User: The target is a bacterial M23 family metallopeptidase.

Target sequence: MQGKVVTAFRAPDNGKPNDGIDIEVPAGTSVKAAEGGTVIYAGGGLAEFGNTVLIRHDNGLVTVYGHADALKVERNQRVNKGDVIATAGKSGKTSTPKVHFEVRKNSVPVDPSKYLQ

Starting minibinder: QREYFRFLFRYALTGYPDDAETGIEVLSILLSMEGRSSDAFPEKFRRRMRKYAKNPKSYKEVRRALEDFFEDFYEEYERREEER

Computed backbone of the complex, before any changes:
């Protein structure tokens, strides 16, 4: 756990259930891959979550990393667990620096806590 | 903003027909994150693209179908933003 969870899975977030968790960290903090896998998206422009990385893992799960300041990876890049993939920021709709983290199975959000510890 | 969403829809064509599933997965996740009022849109889109992957159509037909989904998506997105 690289920071303090400030919004839990399914907790209200701007009037909607959170599809992942939000982790408060200082801006510029290195965001690291939760598991090894292949980057399937790295880009900006999401209104709410800003700069975002998606990584598909061998078990079929996808992890999502939002609110990034800088992206350090690109599509089709292989990464190992712990590789730096972005720096934490405030992109999108957040007033405080944080990482929006999701785990998705078959494109559907699942509780990330089972995959962090 | 509009051009970024158009880029995402075109992203679903990456690897068509050989790796269309990756593009579909990415688009489905990103559209869900952008708060469509119904989660059914990514599923309807996914079903359409899988149909095309199983029975490949011309690139132009697939592109036209994506543009139709994009126009519907962006119209709803604009409506939600105006209600804020």
């Amino acid at each position: 756990m690289q920071g303090k969870v400030v919004t839990a899975f399914r907790a209200p977030d701007n009037g909607k259930p959170n599809d992942g968790i939000d982790i408060e960290v200082p801006a510029g903090t290195s965001v690291k891959a939760a598991e090894g896998g292949t980057v399937i998206y790295a880009g900006g422009g999401l209104a709410e979550f800003g700069n975002t990385v998606l990584i598909r893992h061998d078990n079929g799960l996808v992890t999502v990393y939002g609110h990034a300041d800088a992206l350090k990876v690109e599509r089709n890049q292989r990464v190992n667990k712990g590789d730096v993939i972005a720096t934490a920021g405030k992109s999108g709709k957040t007033s405080t620096p944080k990482v929006h983290f999701e785990v998705r199975k078959n494109s559907v959000p699942v509780d990330p806590s089972k995959y962090l510890q | 903003q509009r051009e970024y969403f158009r880029f995402l829809f075109r992203y679903a064509l990456t690897g068509y027909p050989d790796d269309a599933e990756t593009g579909i997965e990415v688009l489905s996740i990103l559209l869900s994150m952008e708060g469509r009022s119904s989660d059914a849109f990514p599923e309807k889109f996914r079903r359409r693209m899988r149909k095309y992957a199983k029975n490949p159509k011309s690139y132009k037909e697939v592109r036209r179908a994506l543009e139709d989904f994009f126009e519907d998506f962006y119209e709803e997105y604009e409506r939600r933003e105006e209600e804020r």

Model: All structures and binding effects here are model predictions, not experimental findings.

User: What happens to binding when the binder's second helix takes the replacement Met33Arg?

Model: It is predicted to stay put. Met33 rests against the target's Leu46, Phe49 and Val64. Arginine keeps Phe49 and forms a salt bridge with Glu102, but approaches the like-charged Lys16, while binder residues 30 and 34 lose contacts. Gains and losses may cancel, and the start remains the running best.

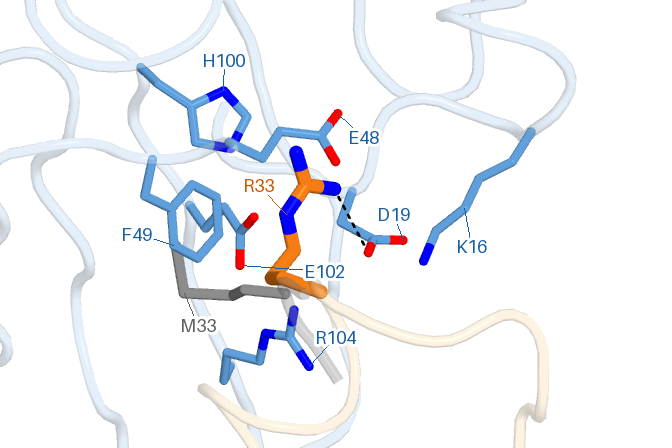
Met33Arg near the target's Lys16, Phe49 and Glu102, with the old side chain gray, the new one orange and target residues blue. In every panel, a dashed line is a polar contact in that particular model; the text goes by what most predictions agree on, which may be fewer bonds.

User: Is the interaction likely to be reinforced by Glu34Ser, next door?

Model: No, it is expected to be left as is. Glu34 lies against the target's Leu46 and hydrogen-bonds to the Ala47 backbone. The shorter serine only grazes Leu46, so those contacts seem dispensable here. Glutamate stays.

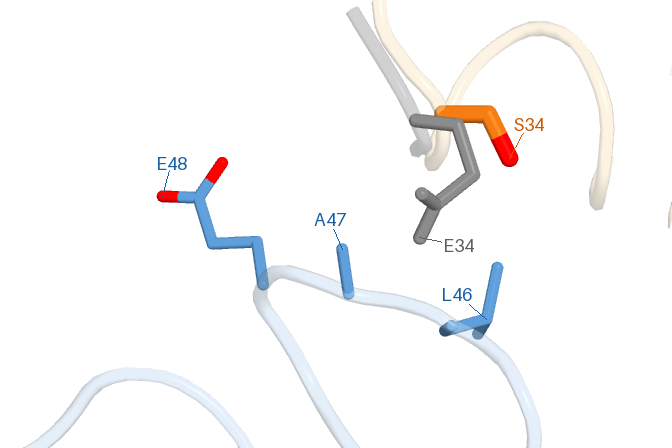
Glu34Ser beside the target's Leu46, Ala47 and Glu48.

User: Is binding enhanced by Glu81Tyr, in the fourth helix?

Model: No, predicted binding is essentially unaltered. Neither side chain makes lasting contact with the target, and the replacement is dropped.

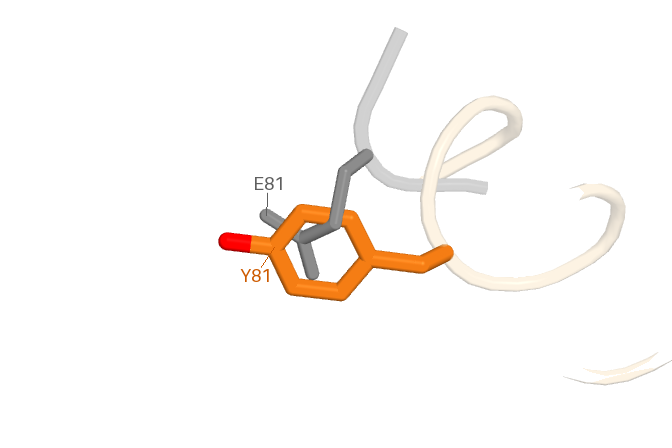
Glu81Tyr, with the old binder overlaid on the new pose and no target residue close enough to draw.

User: True or false: with Ile29Arg, the binder no longer binds as well as the running best.

Model: True, it is predicted to bind far less well. Ile29, in the second helix, nestles among the target's Leu54, Val62, Arg104 and Ser107. The arginine variant has no reliable modelled pose, but a positive charge plausibly clashes with these greasy side chains and with Arg104.

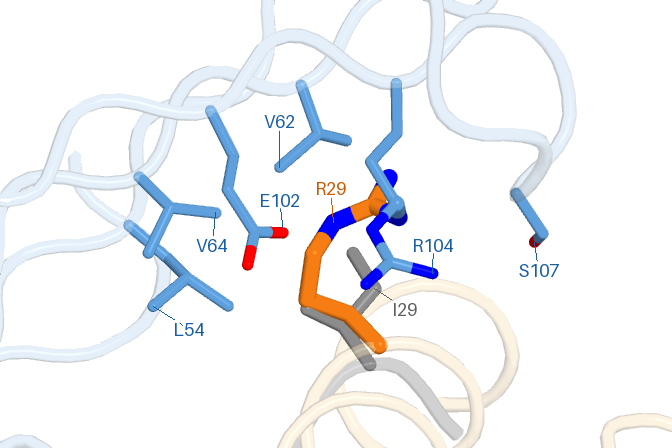
Ile29Arg near the target's Leu54, Val62 and Arg104.

User: Is Ile29Phe expected to enhance or reduce affinity?

Model: It is expected to reduce it sharply. Again the binder cannot be placed with confidence. Phenylalanine is hydrophobic too, so I infer that the site also selects for size and shape.

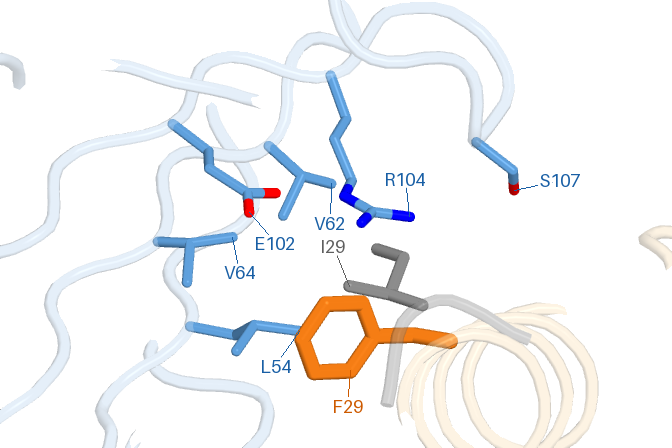
Ile29Phe near the target's Leu54, Val62 and Val64.

User: Could Ile29Gln boost binding?

Model: No, it is predicted to reduce binding, though less severely than arginine or phenylalanine. The pose is uncertain, but a polar amide is probably a poor substitute for isoleucine against the target's Leu54 and Val62. Ile29 stays.

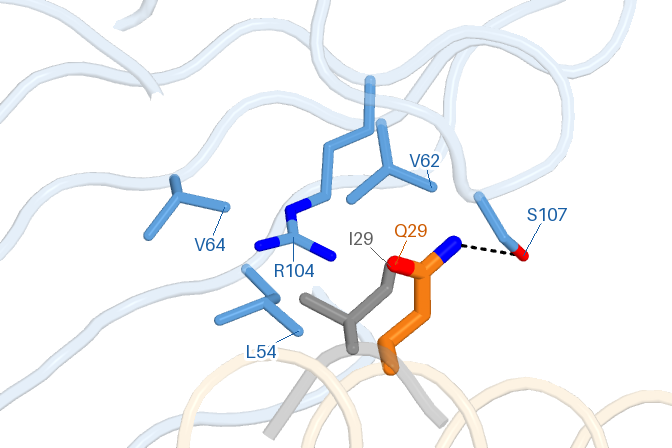
Ile29Gln among the target's Leu54, Val62, Arg104 and Ser107.

User: What happens to binding in the Leu30Gln variant?

Model: Modelled binding goes down steeply. Leu30, also in the second helix, sits against the target's Tyr41, Leu46 and Leu54. No dependable pose emerges with glutamine, whose amide would presumably shed water there without finding good hydrogen-bond partners.

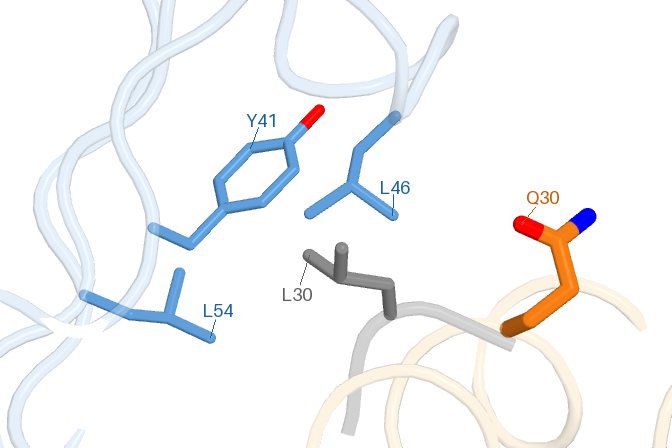
Leu30Gln beside the target's Tyr41, Leu46 and Leu54.

User: Is the interaction likely to be reinforced by Leu30Tyr, Glu34Asp and Glu81Trp together?

Model: No, it is predicted to be undermined, and the pose is unreliable. Tyrosine may crowd the space Leu30 fills, and aspartate has less reach than Glu34 toward the target's Ala47. Position 81 made no contact beforehand. No single replacement can be blamed, and none is kept.

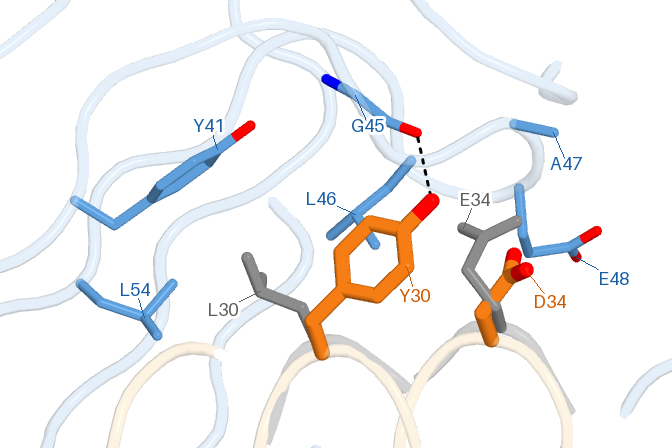
Leu30Tyr and Glu34Asp near the target's Tyr41, Leu46, Ala47 and Leu54.

User: Is binding enhanced by Glu25Gln, in the second helix?

Model: No, it is essentially unaltered in the prediction. Neutral glutamine gives up the salt bridge to the target's Arg56 but still leans on Val62. The charge pair apparently adds little, perhaps because water competes for it. Glu25 remains.

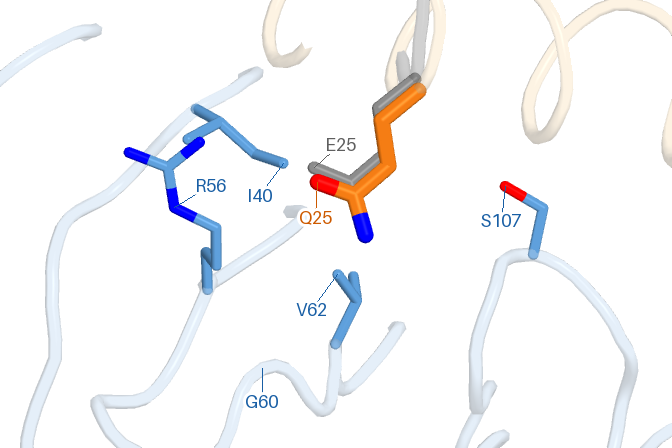
Glu25Gln near the target's Arg56 and Val62.

User: True or false: with Tyr4Arg, Ala12Val and Pro17Glu, the binder no longer binds as well as the running best.

Model: False; it is predicted to bind better, and this becomes the running best. In the first helix, Tyr4 hydrogen-bonded to the target's Tyr41 and Gly44 backbone and lay along Gly44 to Leu46, whereas Arg4 rests on Ala47. Binder positions 12 and 17 make no steady contact before or after.

Elsewhere, the binder's Leu8 reaches the target's Leu46, its Gly15 backbone hydrogen-bonds to Arg75, and its Arg36 pairs with Asp13, while its Tyr11 leaves Arg75. The binder may be seated more favorably, but the credit cannot be divided among the replacements.

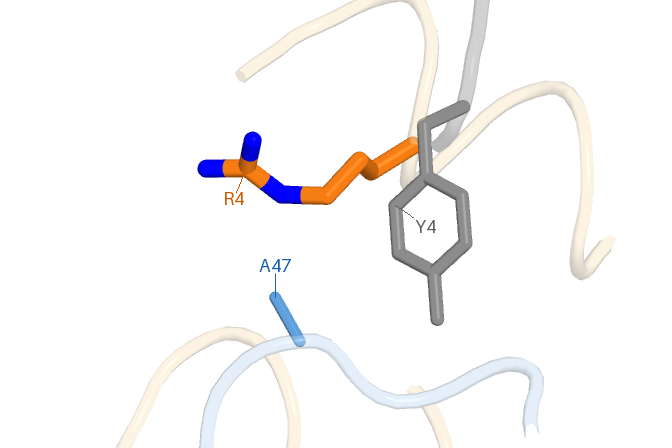
Tyr4Arg beside the target's Ala47, with the old binder overlaid on the new pose.

User: Are Gly15Gln, Val26Phe and Ser38Trp together expected to enhance or reduce affinity?

Model: They are expected to reduce it greatly. Gln15 keeps the backbone bond to the target's Arg75 and also lies against it. Phe26, in the second helix, adds Leu54 to valine's contacts with Ile40 and Tyr41. Trp38, in a loop, loses serine's faint touch on Asp19 and Pro109.

Meanwhile, the salt bridges to the target's Arg56 and Asp13 disappear, and the binder's Thr22 leaves Ile40. Added bulk may shift the helix, though no replacement is isolated. All are discarded.

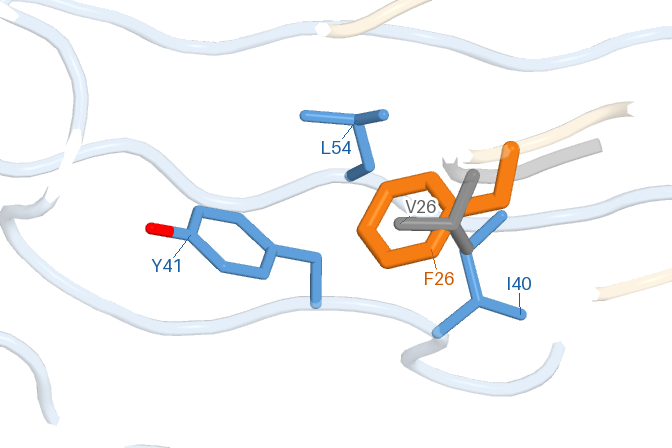
Val26Phe against the target's Ile40, Tyr41 and Leu54.

User: Could Arg84Glu, at the binder's C-terminus, boost binding?

Model: No, binding is expected to stay level. Arg84 sits near the target's like-charged Lys16, and glutamate removes that pairing without forming a steady contact. Any repulsion seems minor, so arginine stays.

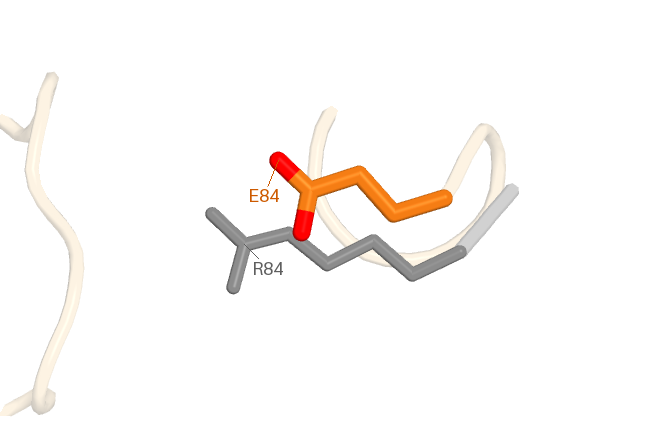
Arg84Glu, with the old binder overlaid on the new pose and no target residue near enough to show.

User: What happens to binding with Ile29Ala, Arg36Thr and Arg46His?

Model: It is predicted to go down. Ala29 only brushes the target's Leu54 and Arg104. The binder's loop residue Arg36 had salt bridges to Asp13 and Glu48, bonded to the Asp13 backbone and lay against Lys16, Glu48 and Phe49; threonine keeps none of this. The binder's Arg46, in the third helix, made only glancing contact, which histidine loses.

The Gly15 bond to the target's Arg75 also goes, although the first helix gains some packing. Shrinking positions 29 and 36 is a plausible cause, but their effects cannot be separated. The set is dropped.

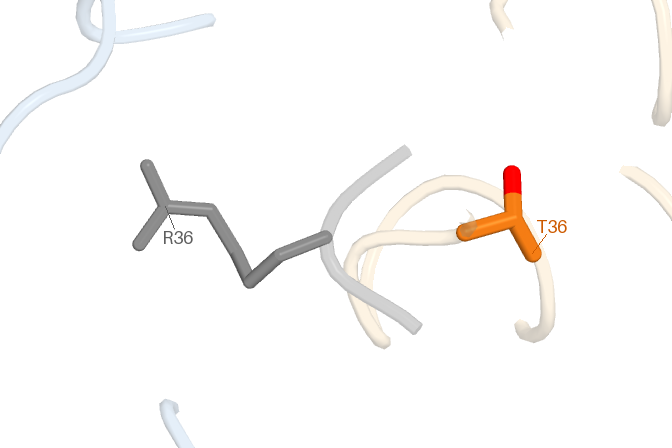
Arg36Thr, with the old binder overlaid on the new pose and no target residue within drawing range.

User: Is the interaction likely to be reinforced by Leu30Ile?

Model: No, it is expected to be undermined. In the running best, Leu30 touches the target's Tyr41 and Leu46, and isoleucine adds Leu54. However, the first helix's contacts rearrange, and the links from the binder's Gly15 to Arg75 and Arg36 to Asp13 are lost. Branching nearer the backbone may alter how the binder sits, suggesting that leucine's shape matters alongside its hydrophobicity. Leu30 stays.

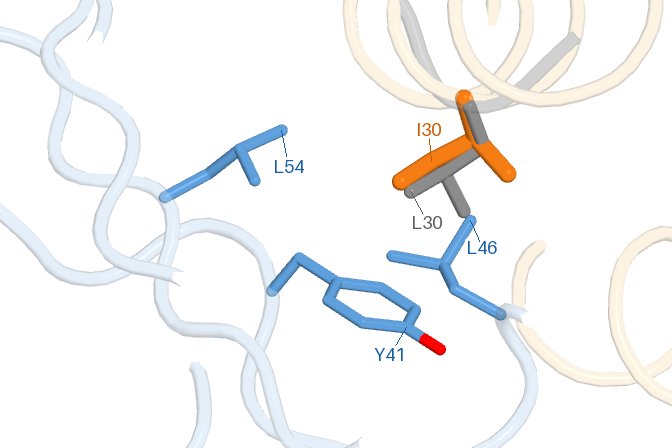
Leu30Ile against the target's Tyr41, Leu46 and Leu54.

User: Is binding enhanced by Arg84Tyr?

Model: No, computed binding is essentially unaltered. Tyrosine removes the like charge near the target's Lys16 but scarcely reaches it. As with glutamate, this terminus seems to matter little, and the running best stands.

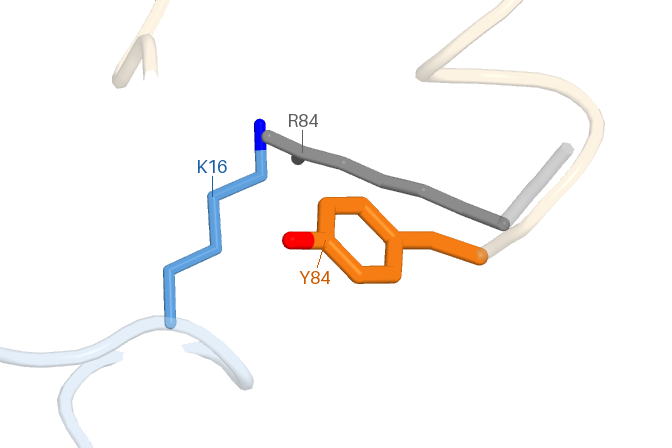
Arg84Tyr near the target's Lys16.

User: True or false: with Glu34Gln, the binder no longer binds as well as the running best.

Model: False; the prediction is that it binds better, making this the running best. Glutamine keeps the hydrogen bond to the target's Ala47 backbone but no longer lies on Leu46, and the binder's Leu8 moves from Leu46 to Gly45. Losing a negative charge near the target's Glu48 may help. Serine, tried in the starting design, was also neutral and gave no gain, so retaining the hydrogen bond may matter as well.

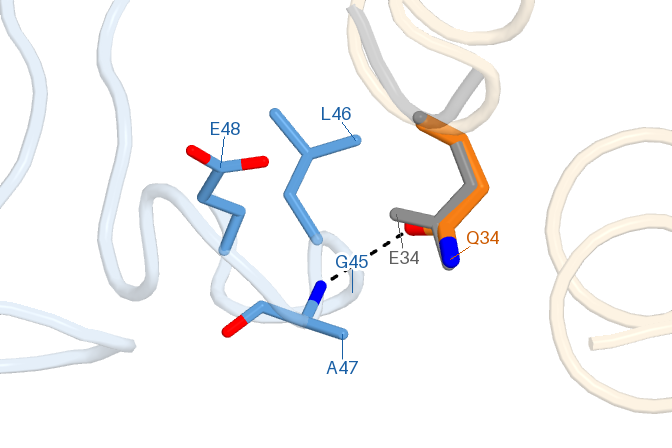
Glu34Gln beside the target's Leu46, Ala47 and Glu48.

User: Is Tyr16Phe, in the loop after the first helix, expected to enhance or reduce affinity?

Model: It is expected to reduce it. Tyr16 hydrogen-bonds to the target's Ile40 backbone and rests against Arg75. Phenylalanine, lacking the hydroxyl, holds neither contact. The binder's Gly15 also loses Arg75, and new bonds from its Tyr11 to Ala42 and Arg75 apparently do not compensate. The hydroxyl probably anchors this loop, so tyrosine stays.

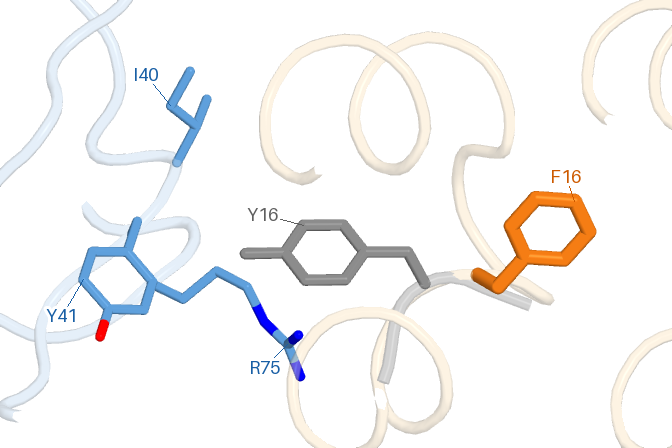
Tyr16Phe near the target's Ile40, Tyr41 and Arg75.

User: Could Gly15Ser, at the end of the first helix, boost binding?

Model: Yes, it is predicted to boost binding, and it is carried forward. Both residues hydrogen-bond to the target's Arg75 through their backbone, so the contacts do not explain the gain. Serine might steady the backbone with little added bulk; the larger glutamine appeared only in a combination, so its own effect is unknown.

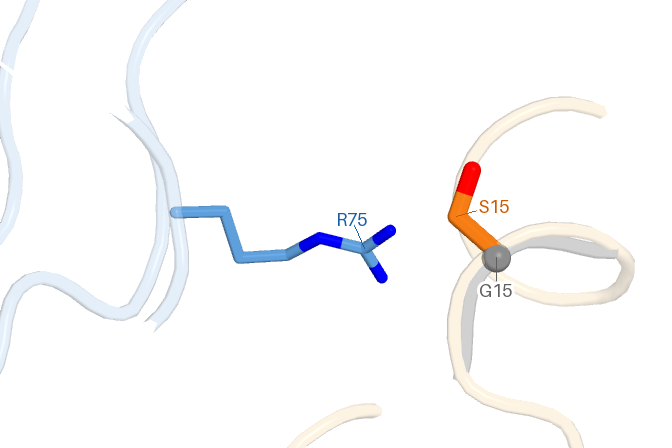
Gly15Ser beside the target's Arg75.

User: Which design is best overall?

Model: The one carrying Tyr4Arg, Ala12Val, Gly15Ser, Pro17Glu and Glu34Gln. It is predicted to bind far better than the start, with a confidently modelled interface.

Final sequence: QRERFRFLFRYVLTSYEDDAETGIEVLSILLSMQGRSSDAFPEKFRRRMRKYAKNPKSYKEVRRALEDFFEDFYEEYERREEER

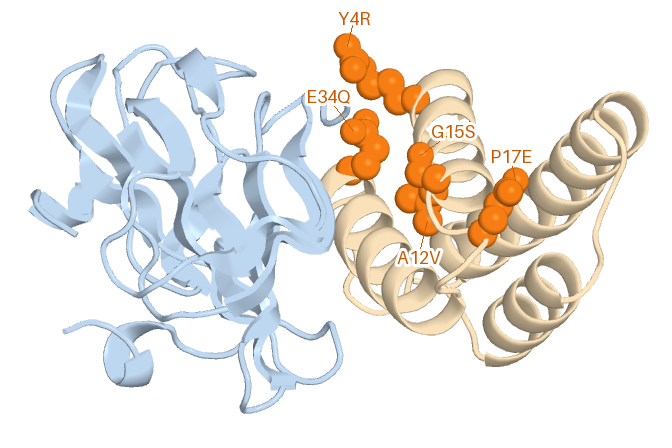
The final complex, with the target pale blue, the binder pale orange and side chains that differ from the start as orange spheres.

User: What does this target want from a binder?

Model: The predictions favor a closely fitted hydrophobic face on the second helix: Ile29 against the target's Leu54 and Val62, and Leu30 against Tyr41 and Leu46. The binder's Val26 and Met33 flank them, although position 33 tolerates arginine.

Around that core, they favor Tyr16, with its hydroxyl on the target's Ile40 backbone, a small serine at position 15 beside Arg75, and neutral Gln34 bonding to the Ala47 backbone. Arg36, pairing with the target's Asp13 and Glu48, looks worth keeping, though it was never changed alone. Arg4, Val12 and Glu17 are supported only as a group. The charge at binder position 25 and the side chains at 81 and 84 appear to matter little.

The predictions disfavor polar, charged or aromatic replacements at 29, polar or differently branched ones at 30, and removing the hydroxyl at 16. Extra contacts at one residue can come at the cost of others, so the fit of the whole interface is the better guide.